Mutating a nanobody against ribosomal protein L7Ae

The target is ribosomal protein L7Ae from Bacillaceae: MLTRGKVNGSTKKLTQMQLTCIWVSDNIIKVLPFILVTLEDMKMSYEKVAQAKSDIIIGTKQTLKAMKNGEVDEVITADDADQSMTFKVADMARQLNIPHTRVASMKELGNACGIDVGAATVAIKQ

The starting nanobody, numbered sequentially along its chain, is: QVQLQESGGGLVQAGGSLRLSCAVSGISSYAAIMYWYRQAPGKQRELVAIIAFFDKTAYADSAKGRFTISRDNTKNTVYLQMDNLKPEDTAVYYCNALRDLEQYWGQGTQVTVSS

Structure prediction before any mutation:
């Protein structure tokens, strides 16, 4: 038997659900279903962008223009982007009844678009 | 490389306030579930607060009504505002990020509340 160094307080193999359930109060338990559903919804949104390929528009200014022209089926914005810019997209989408999906990460959204930089705003064309 | 660095701990009198900061690098704090934990001497580490996607928050009963977790996307920093501090809040406070089933921990910051 090998003597093993101890790693206190860290269990890297705990699942997201196990970690939450072991240490939550009643108030924290309310967040768990939201976390799990939200992670899956974001994964599907990134995959949808990746599958759209040439049918996407990248960038806030170009997305706003395309929305005005009626060319957009759906807009996606990243929550870690500059909110002054993404608010404009969200507001226009609401006015035009265009579905608006939020994701958490500019980096992941950019990756879904196949670019080396983050994306604040992506539109899927009609 | 993901790094979490806590700051803002110190000595404060009972009834006082402190604001802890957790500077995040290598990932976006919005792309992870962010936690504050604490560990008092001789006790197990306990969860204090969670901030999840889209700023959904939750608190342990001991923190509810006194502590507020928040974050600032321009600084990639997570905060714990602690008000009406009590001696039993004395602990090392840790920032934790959970992303893609991997956890990242900061080194901790000492909070000491004197009577």
């Amino acid at each position: 038997m090998l003597t093993r160094g101890k790693v206190n307080g860290s269990t890297k193999k705990l699942t997201q659900m196990q970690l939450t359930c072991i240490w939550v109060s009643d108030n924290i338990i309310k967040v768990l279903p939201f976390i799990l559903v939200t992670l899956e919804d974001m994964k599907m949104s990134y995959e949808k962008v990746a599958q759209a390929k040439s049918d996407i528009i990248i960038g806030t200014k170009q997305t706003l223009k395309a929305m005005k022209n009626g060319e957009v089926d759906e807009v996606i914005t990243a929550d870690d982007a500059d909110q002054s810019m993404t608010f404009k997209v969200a507001d226009m989408a609401r006015q035009l009844n265009i579905p608006h999906t939020r994701v958490a990460s500019m980096k992941e959204l950019g990756n879904a678009c196949g670019i080396d930089v983050g994306a604040a705003t992506v539109a899927i064309k009609q | 490389q993901v790094q979490l660095q806590e700051s803002g701990g110190g000595l404060v009198q009972a009834g006082g306030s402190l604001r802890l900061s957790c500077a995040v690098s290598g990932i976006s704090s919005y792309a992870a579930i962010m936690y504050w934990y604490r560990q008092a001497p001789g006790k197990q580490r306990e969860l204090v607060a969670i901030i999840a996607f889209f700023d959904k928050t939750a608190y342990a009963d001991s923190a509810k009504g006194r502590f507020t977790i928040s974050r600032d996307n321009t600084k990639n920093t997570v905060y714990l505002q602690m008000d009406n501090l009590k001696p039993e809040d004395t602990a090392v406070y840790y920032c934790n990020a959970l992303r893609d089933l991997e956890q990242y921990w900061g080194q901790g910051t000492q909070v000491t509340v004197s009577s």

All structures here are models, and all binding effects are predicted from them rather than measured.

The first mutant combines R99→K and Q103→T in the binder's CDR3, and computed binding goes up. Lysine keeps arginine's salt bridge to target E108. Q103 only grazed target T11 and K12, whereas threonine rests against L14 and T15 in a shifted pose. That packing may help, though the mutations are not tested separately. Both carry forward.

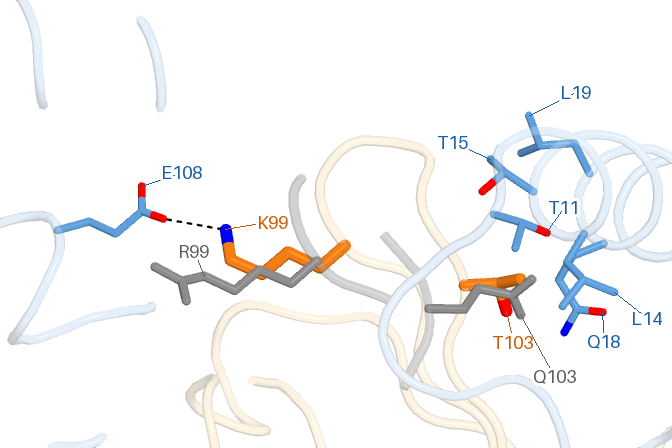
R99→K and Q103→T near target L14, T15 and E108, with old side chains gray, new ones orange and target residues blue. Throughout, dashed lines are the polar contacts of just the one model drawn; a bond that most other predictions lack is treated as absent in the text.

F53→L in CDR2 with L101→S in CDR3 is predicted to be very damaging. Binder F53 lay against target T38, L39, M42 and A104, and L101 against L19. Both replacements offer less hydrophobic surface, a possible reason why the mutant cannot be placed reliably.

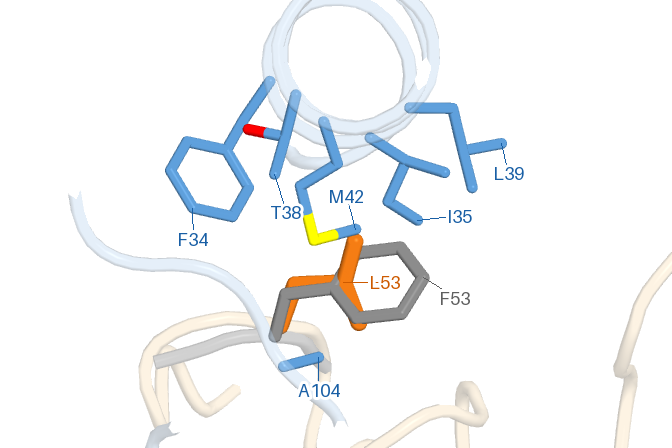
F53→L overlaid on the earlier pose, beside target T38, L39, M42 and A104.

L98→V, alone in CDR3, is favored by the calculation and joins the best design so far. Leucine touched target L19, while valine has no stable partner. The pose shifts and binder A58 regains a contact with target I28, so the shorter side chain may let the nanobody settle better elsewhere.

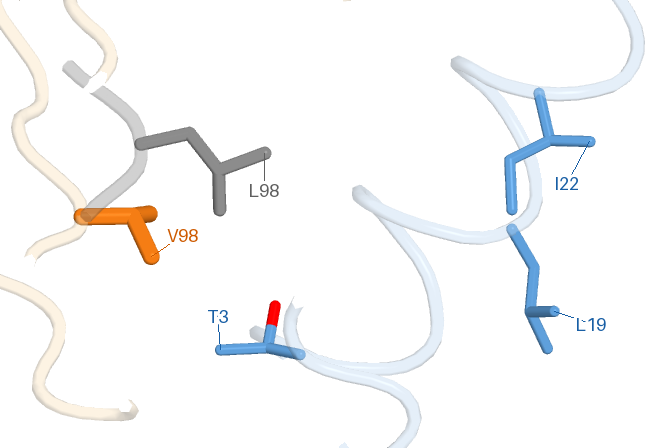
L98→V near target L19 and I22.

With I33→Y in CDR1 and F54→H in CDR2, computed binding drops sharply. Binder I33 packed against target I35, and F54 against T38, D79, R102 and V103. The mutant has no dependable pose. Tyrosine could be too bulky, histidine too polar, or both.

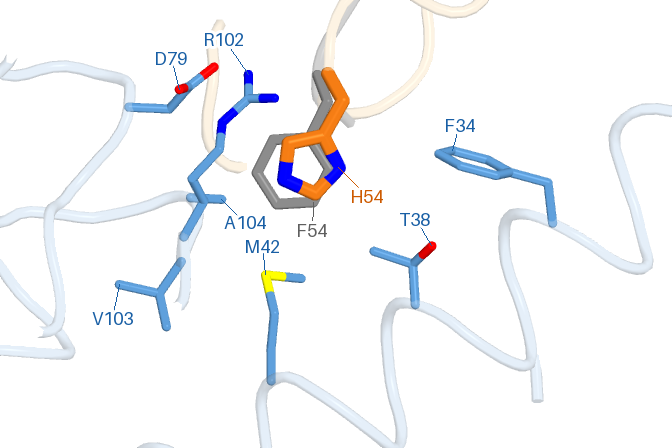
F54→H overlaid on the earlier pose, beside target T38, D79, R102 and V103.

Pairing F54→Y with L101→M gives a much poorer predicted binder, again with an uncertain placement. Binder L101 has no lasting target contact by this point, so suspicion falls on position 54, where the site around target R102 and V103 may not accommodate an added hydroxyl.

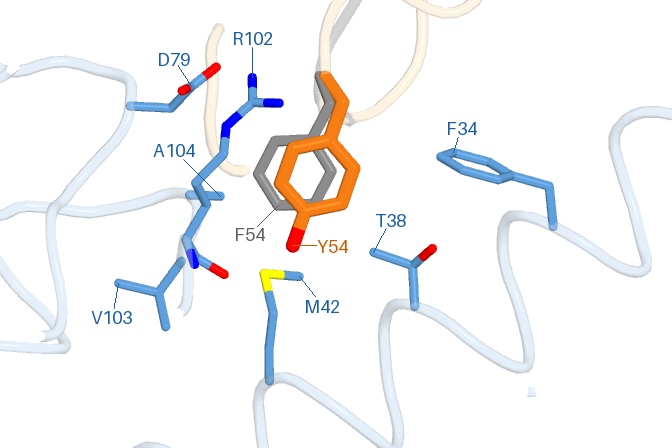
F54→Y overlaid on the earlier pose, beside target T38, R102 and V103.

A31→G in CDR1 and K56→S in CDR2 are together predicted to destabilize the complex greatly. Binder A31 brushed target A104 and S105, while K56 lay along V31 and F34. No reliable pose emerges. Serine lacks lysine's long carbon chain and glycine may loosen the loop, so either could be responsible.

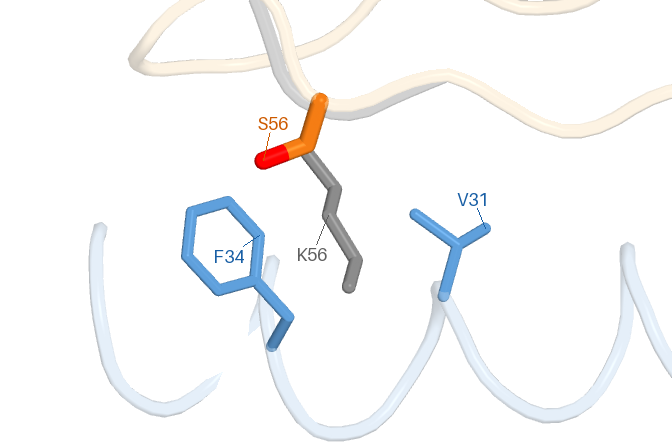
K56→S overlaid on the earlier pose, beside target V31 and F34.

Y30→V and I33→V, both in CDR1, send computed binding up steeply. The valines keep the old partners, target D79 and D80 for position 30 and I35 for position 33, while the pose shifts and binder K56 leaves target V31. Smaller side chains may seat the loop better, but the contacts do not explain the gain. Both mutations are kept.

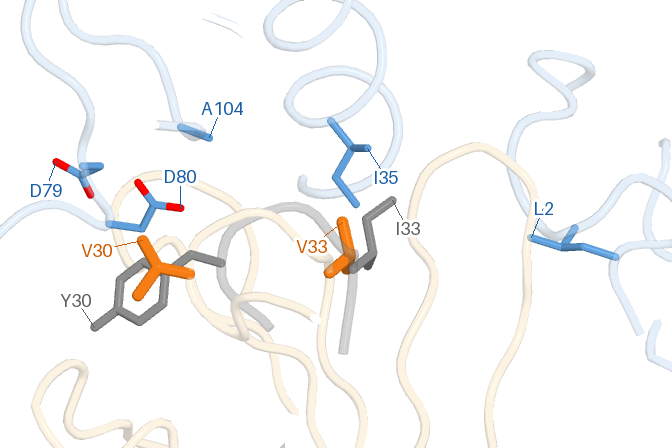
Y30→V and I33→V near target I35, D79 and D80.

The calculation strongly disfavors S28→N in CDR1 with K56→Q. Asparagine still touches target D80 but loses serine's hydrogen bond to it. Glutamine stays on target F34 and adds a hydrogen bond to T38. The nanobody also shifts, pulling its A52 off target I35 and its A58 off N27 and I28. These losses apparently outweigh the new contacts, including a salt bridge from binder D61 to target K30.

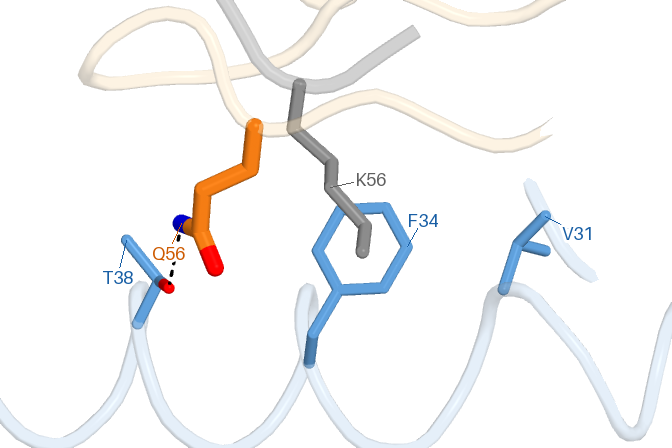
K56→Q near target V31, F34 and T38.

A31→V with F53→L is a far poorer predicted binder, with no trustworthy pose. Valine may crowd target A104 and S105, which the binder's alanine now packs against. Leucine at 53 has appeared in two heavy losses, hinting that the patch around target L39 and M42 needs the aromatic ring.

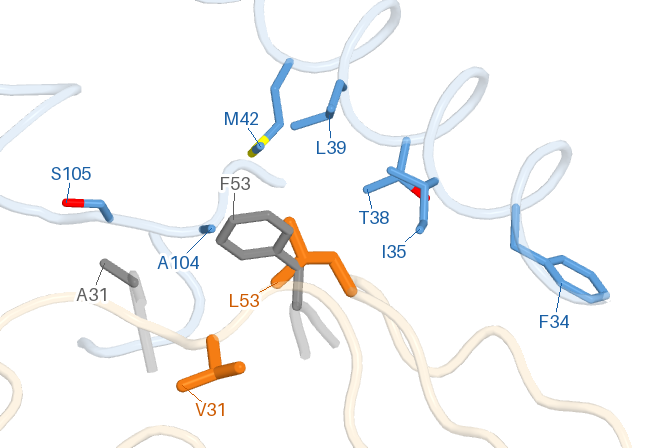
F53→L and A31→V near target L39, M42, A104 and S105.

Computed binding falls a long way with Y35→F in CDR1 and I50→S in CDR2. Binder Y35 had no consistent contact, and phenylalanine now reaches target W23 and I28. Serine, however, gives up isoleucine's packing on I28 and only skims V31. In the shifted pose, binder A52 leaves target I35 and A58 leaves N27 and I28, suggesting that the new contacts cannot replace CDR2's original fit.

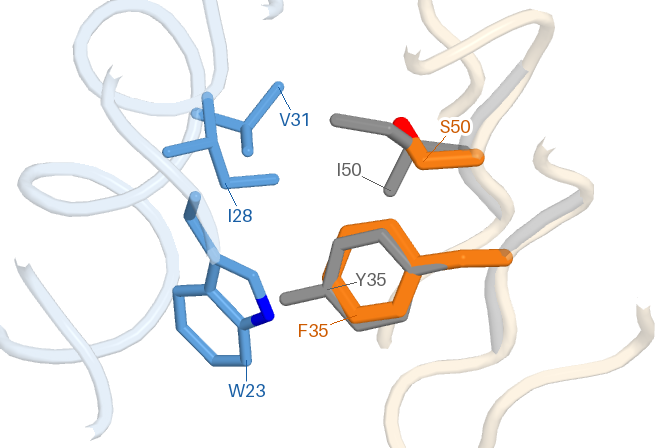
Y35→F and I50→S near target W23, I28 and V31, with the old binder overlaid on the new pose.

V33→I and V98→L restore two starting residues and are predicted to be highly damaging. Isoleucine still meets target I35 and leucine picks up Q16, but the pose moves and binder A58 loses target N27. This agrees with the earlier gains from shortening these side chains.

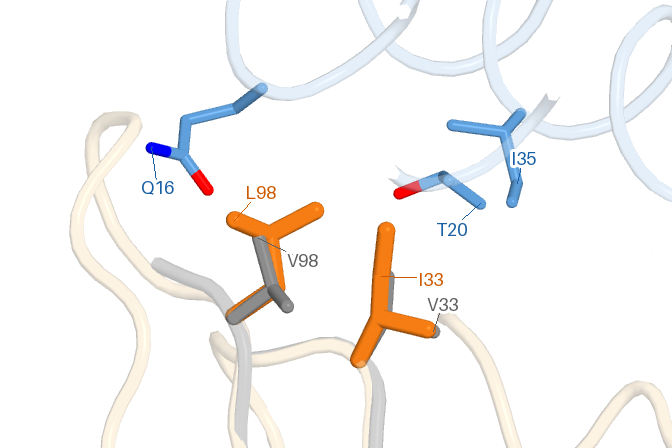
V33→I and V98→L near target Q16 and I35, with the old binder overlaid on the new pose.

I50→T with F54→Y is heavily disfavored, and the model cannot settle on a pose. Each mutation introduces a hydroxyl where a nonpolar binder side chain was packed, against target I28 at position 50 and around R102 and V103 at position 54. Either could upset the fit.

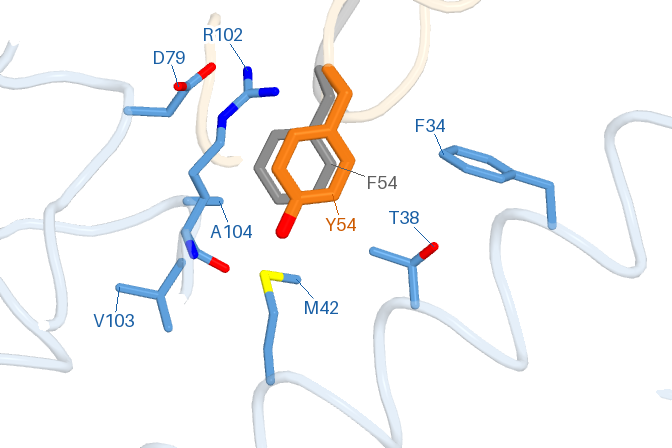
F54→Y overlaid on the earlier pose, beside target D79, R102 and V103.

F54→V on its own is predicted to destabilize the complex severely. Valine keeps target R102 and V103 but loses T38 and D79, and the nanobody adopts a different pose. Taken with the histidine and tyrosine mutants, this suggests that the site wants both phenylalanine's reach and its nonpolar ring.

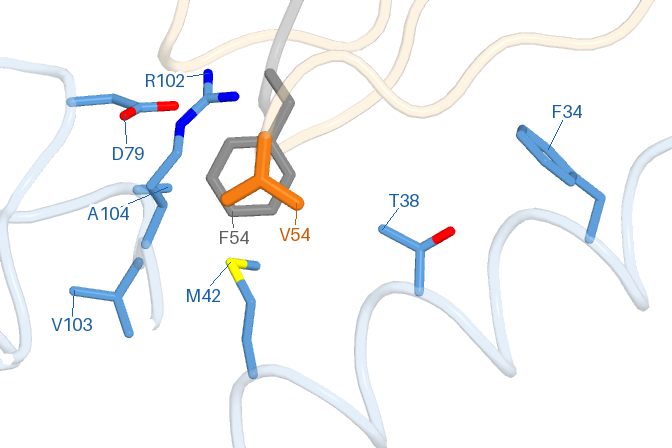
F54→V near target T38, D79, R102 and V103.

V30→K in CDR1 with Y59→F in CDR2 is predicted to be advantageous, and becomes the best design so far. Lysine keeps valine's packing on target D79 and D80 and adds a salt bridge to D79. Phenylalanine preserves the backbone hydrogen bonds to target S25 and N27, which do not use tyrosine's hydroxyl. Charge pairing is a plausible source of the gain, although neither mutation is isolated.

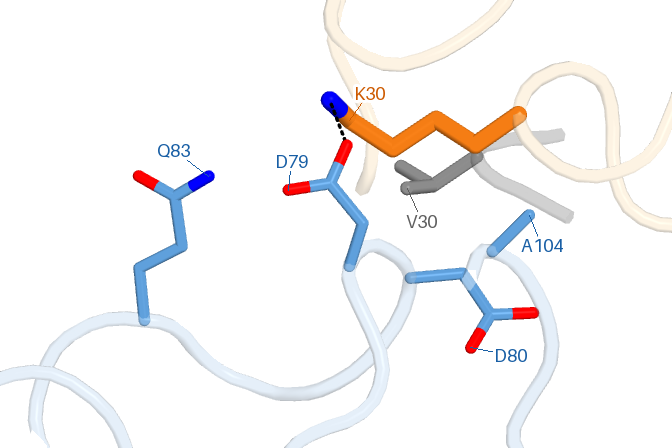
V30→K near target D79 and D80.

Under S28→N and F59→L, computed binding goes down sharply. Asparagine again loses serine's hydrogen bond to target D80, and the binder's framework N73 lets go of D80 too. Leucine only grazes target S25, N27 and I28, and the backbone hydrogen bonds disappear. Polar anchors thus give way in two separate places, which may account for the drop.

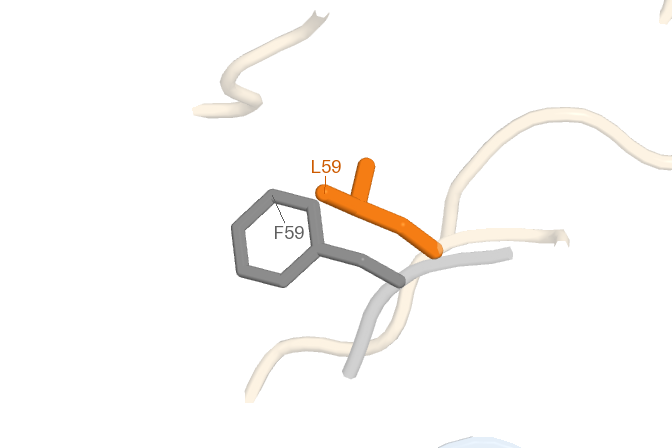
F59→L, with no target residue close enough to be drawn.

V33→M with T103→I makes a much poorer predicted binder. Methionine still contacts target I35, but the pose shifts and binder A52 loses that residue. Position 103 trades faint contact with target L14 and L19 for faint contact with T3, R4 and G5. Crowding at 33 would be consistent with the isoleucine and tyrosine mutants.

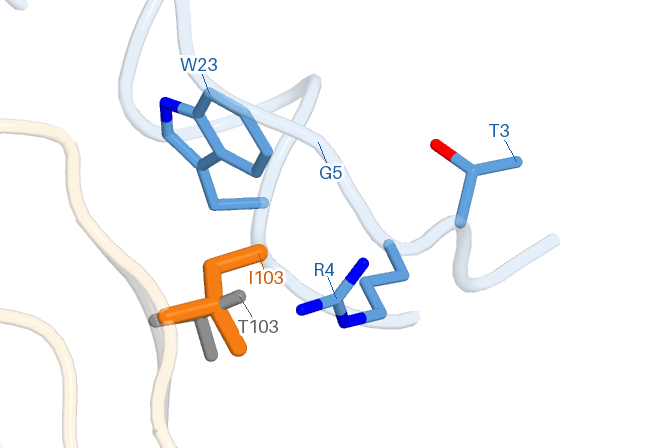
T103→I near target T3, R4 and G5, with the old binder overlaid on the new pose.

The best design overall carries Y30→K, I33→V, Y59→F, L98→V, R99→K and Q103→T. Its interface is confidently modelled, and its computed binding is far above the start's. Its sequence is: QVQLQESGGGLVQAGGSLRLSCAVSGISSKAAVMYWYRQAPGKQRELVAIIAFFDKTAFADSAKGRFTISRDNTKNTVYLQMDNLKPEDTAVYYCNAVKDLETYWGQGTQVTVSS

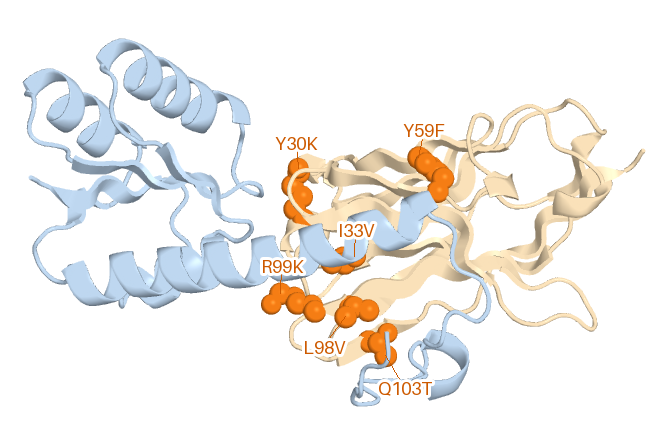
The final complex, with the target pale blue, the binder pale orange and side chains that differ from the start as orange spheres.

Against this target, the predictions favor an interface carried mainly by CDR2 and CDR1. Binder F54 has the clearest support, bridging target T38, D79, R102 and V103, with F53 beside it on L39 and M42. Hydrophobic L47, I50 and A58 cover target I28, the long chain of K56 lies on F34, and an aromatic residue at 59 accompanies the backbone bonds to S25 and N27. At the target's acidic D79 and D80, the favored binder residues are lysine at 30, serine at 28 and asparagine at 73.

The calculations also prefer small side chains at binder positions 33 and 98, where valine does best, and alanine at 31. They argue against shrinking either CDR2 phenylalanine, adding polarity at 50 or 54, and gaining contacts elsewhere at the cost of CDR2's fit on target I28 and I35. Most of these preferences come from paired mutations, so they are less certain for any single position.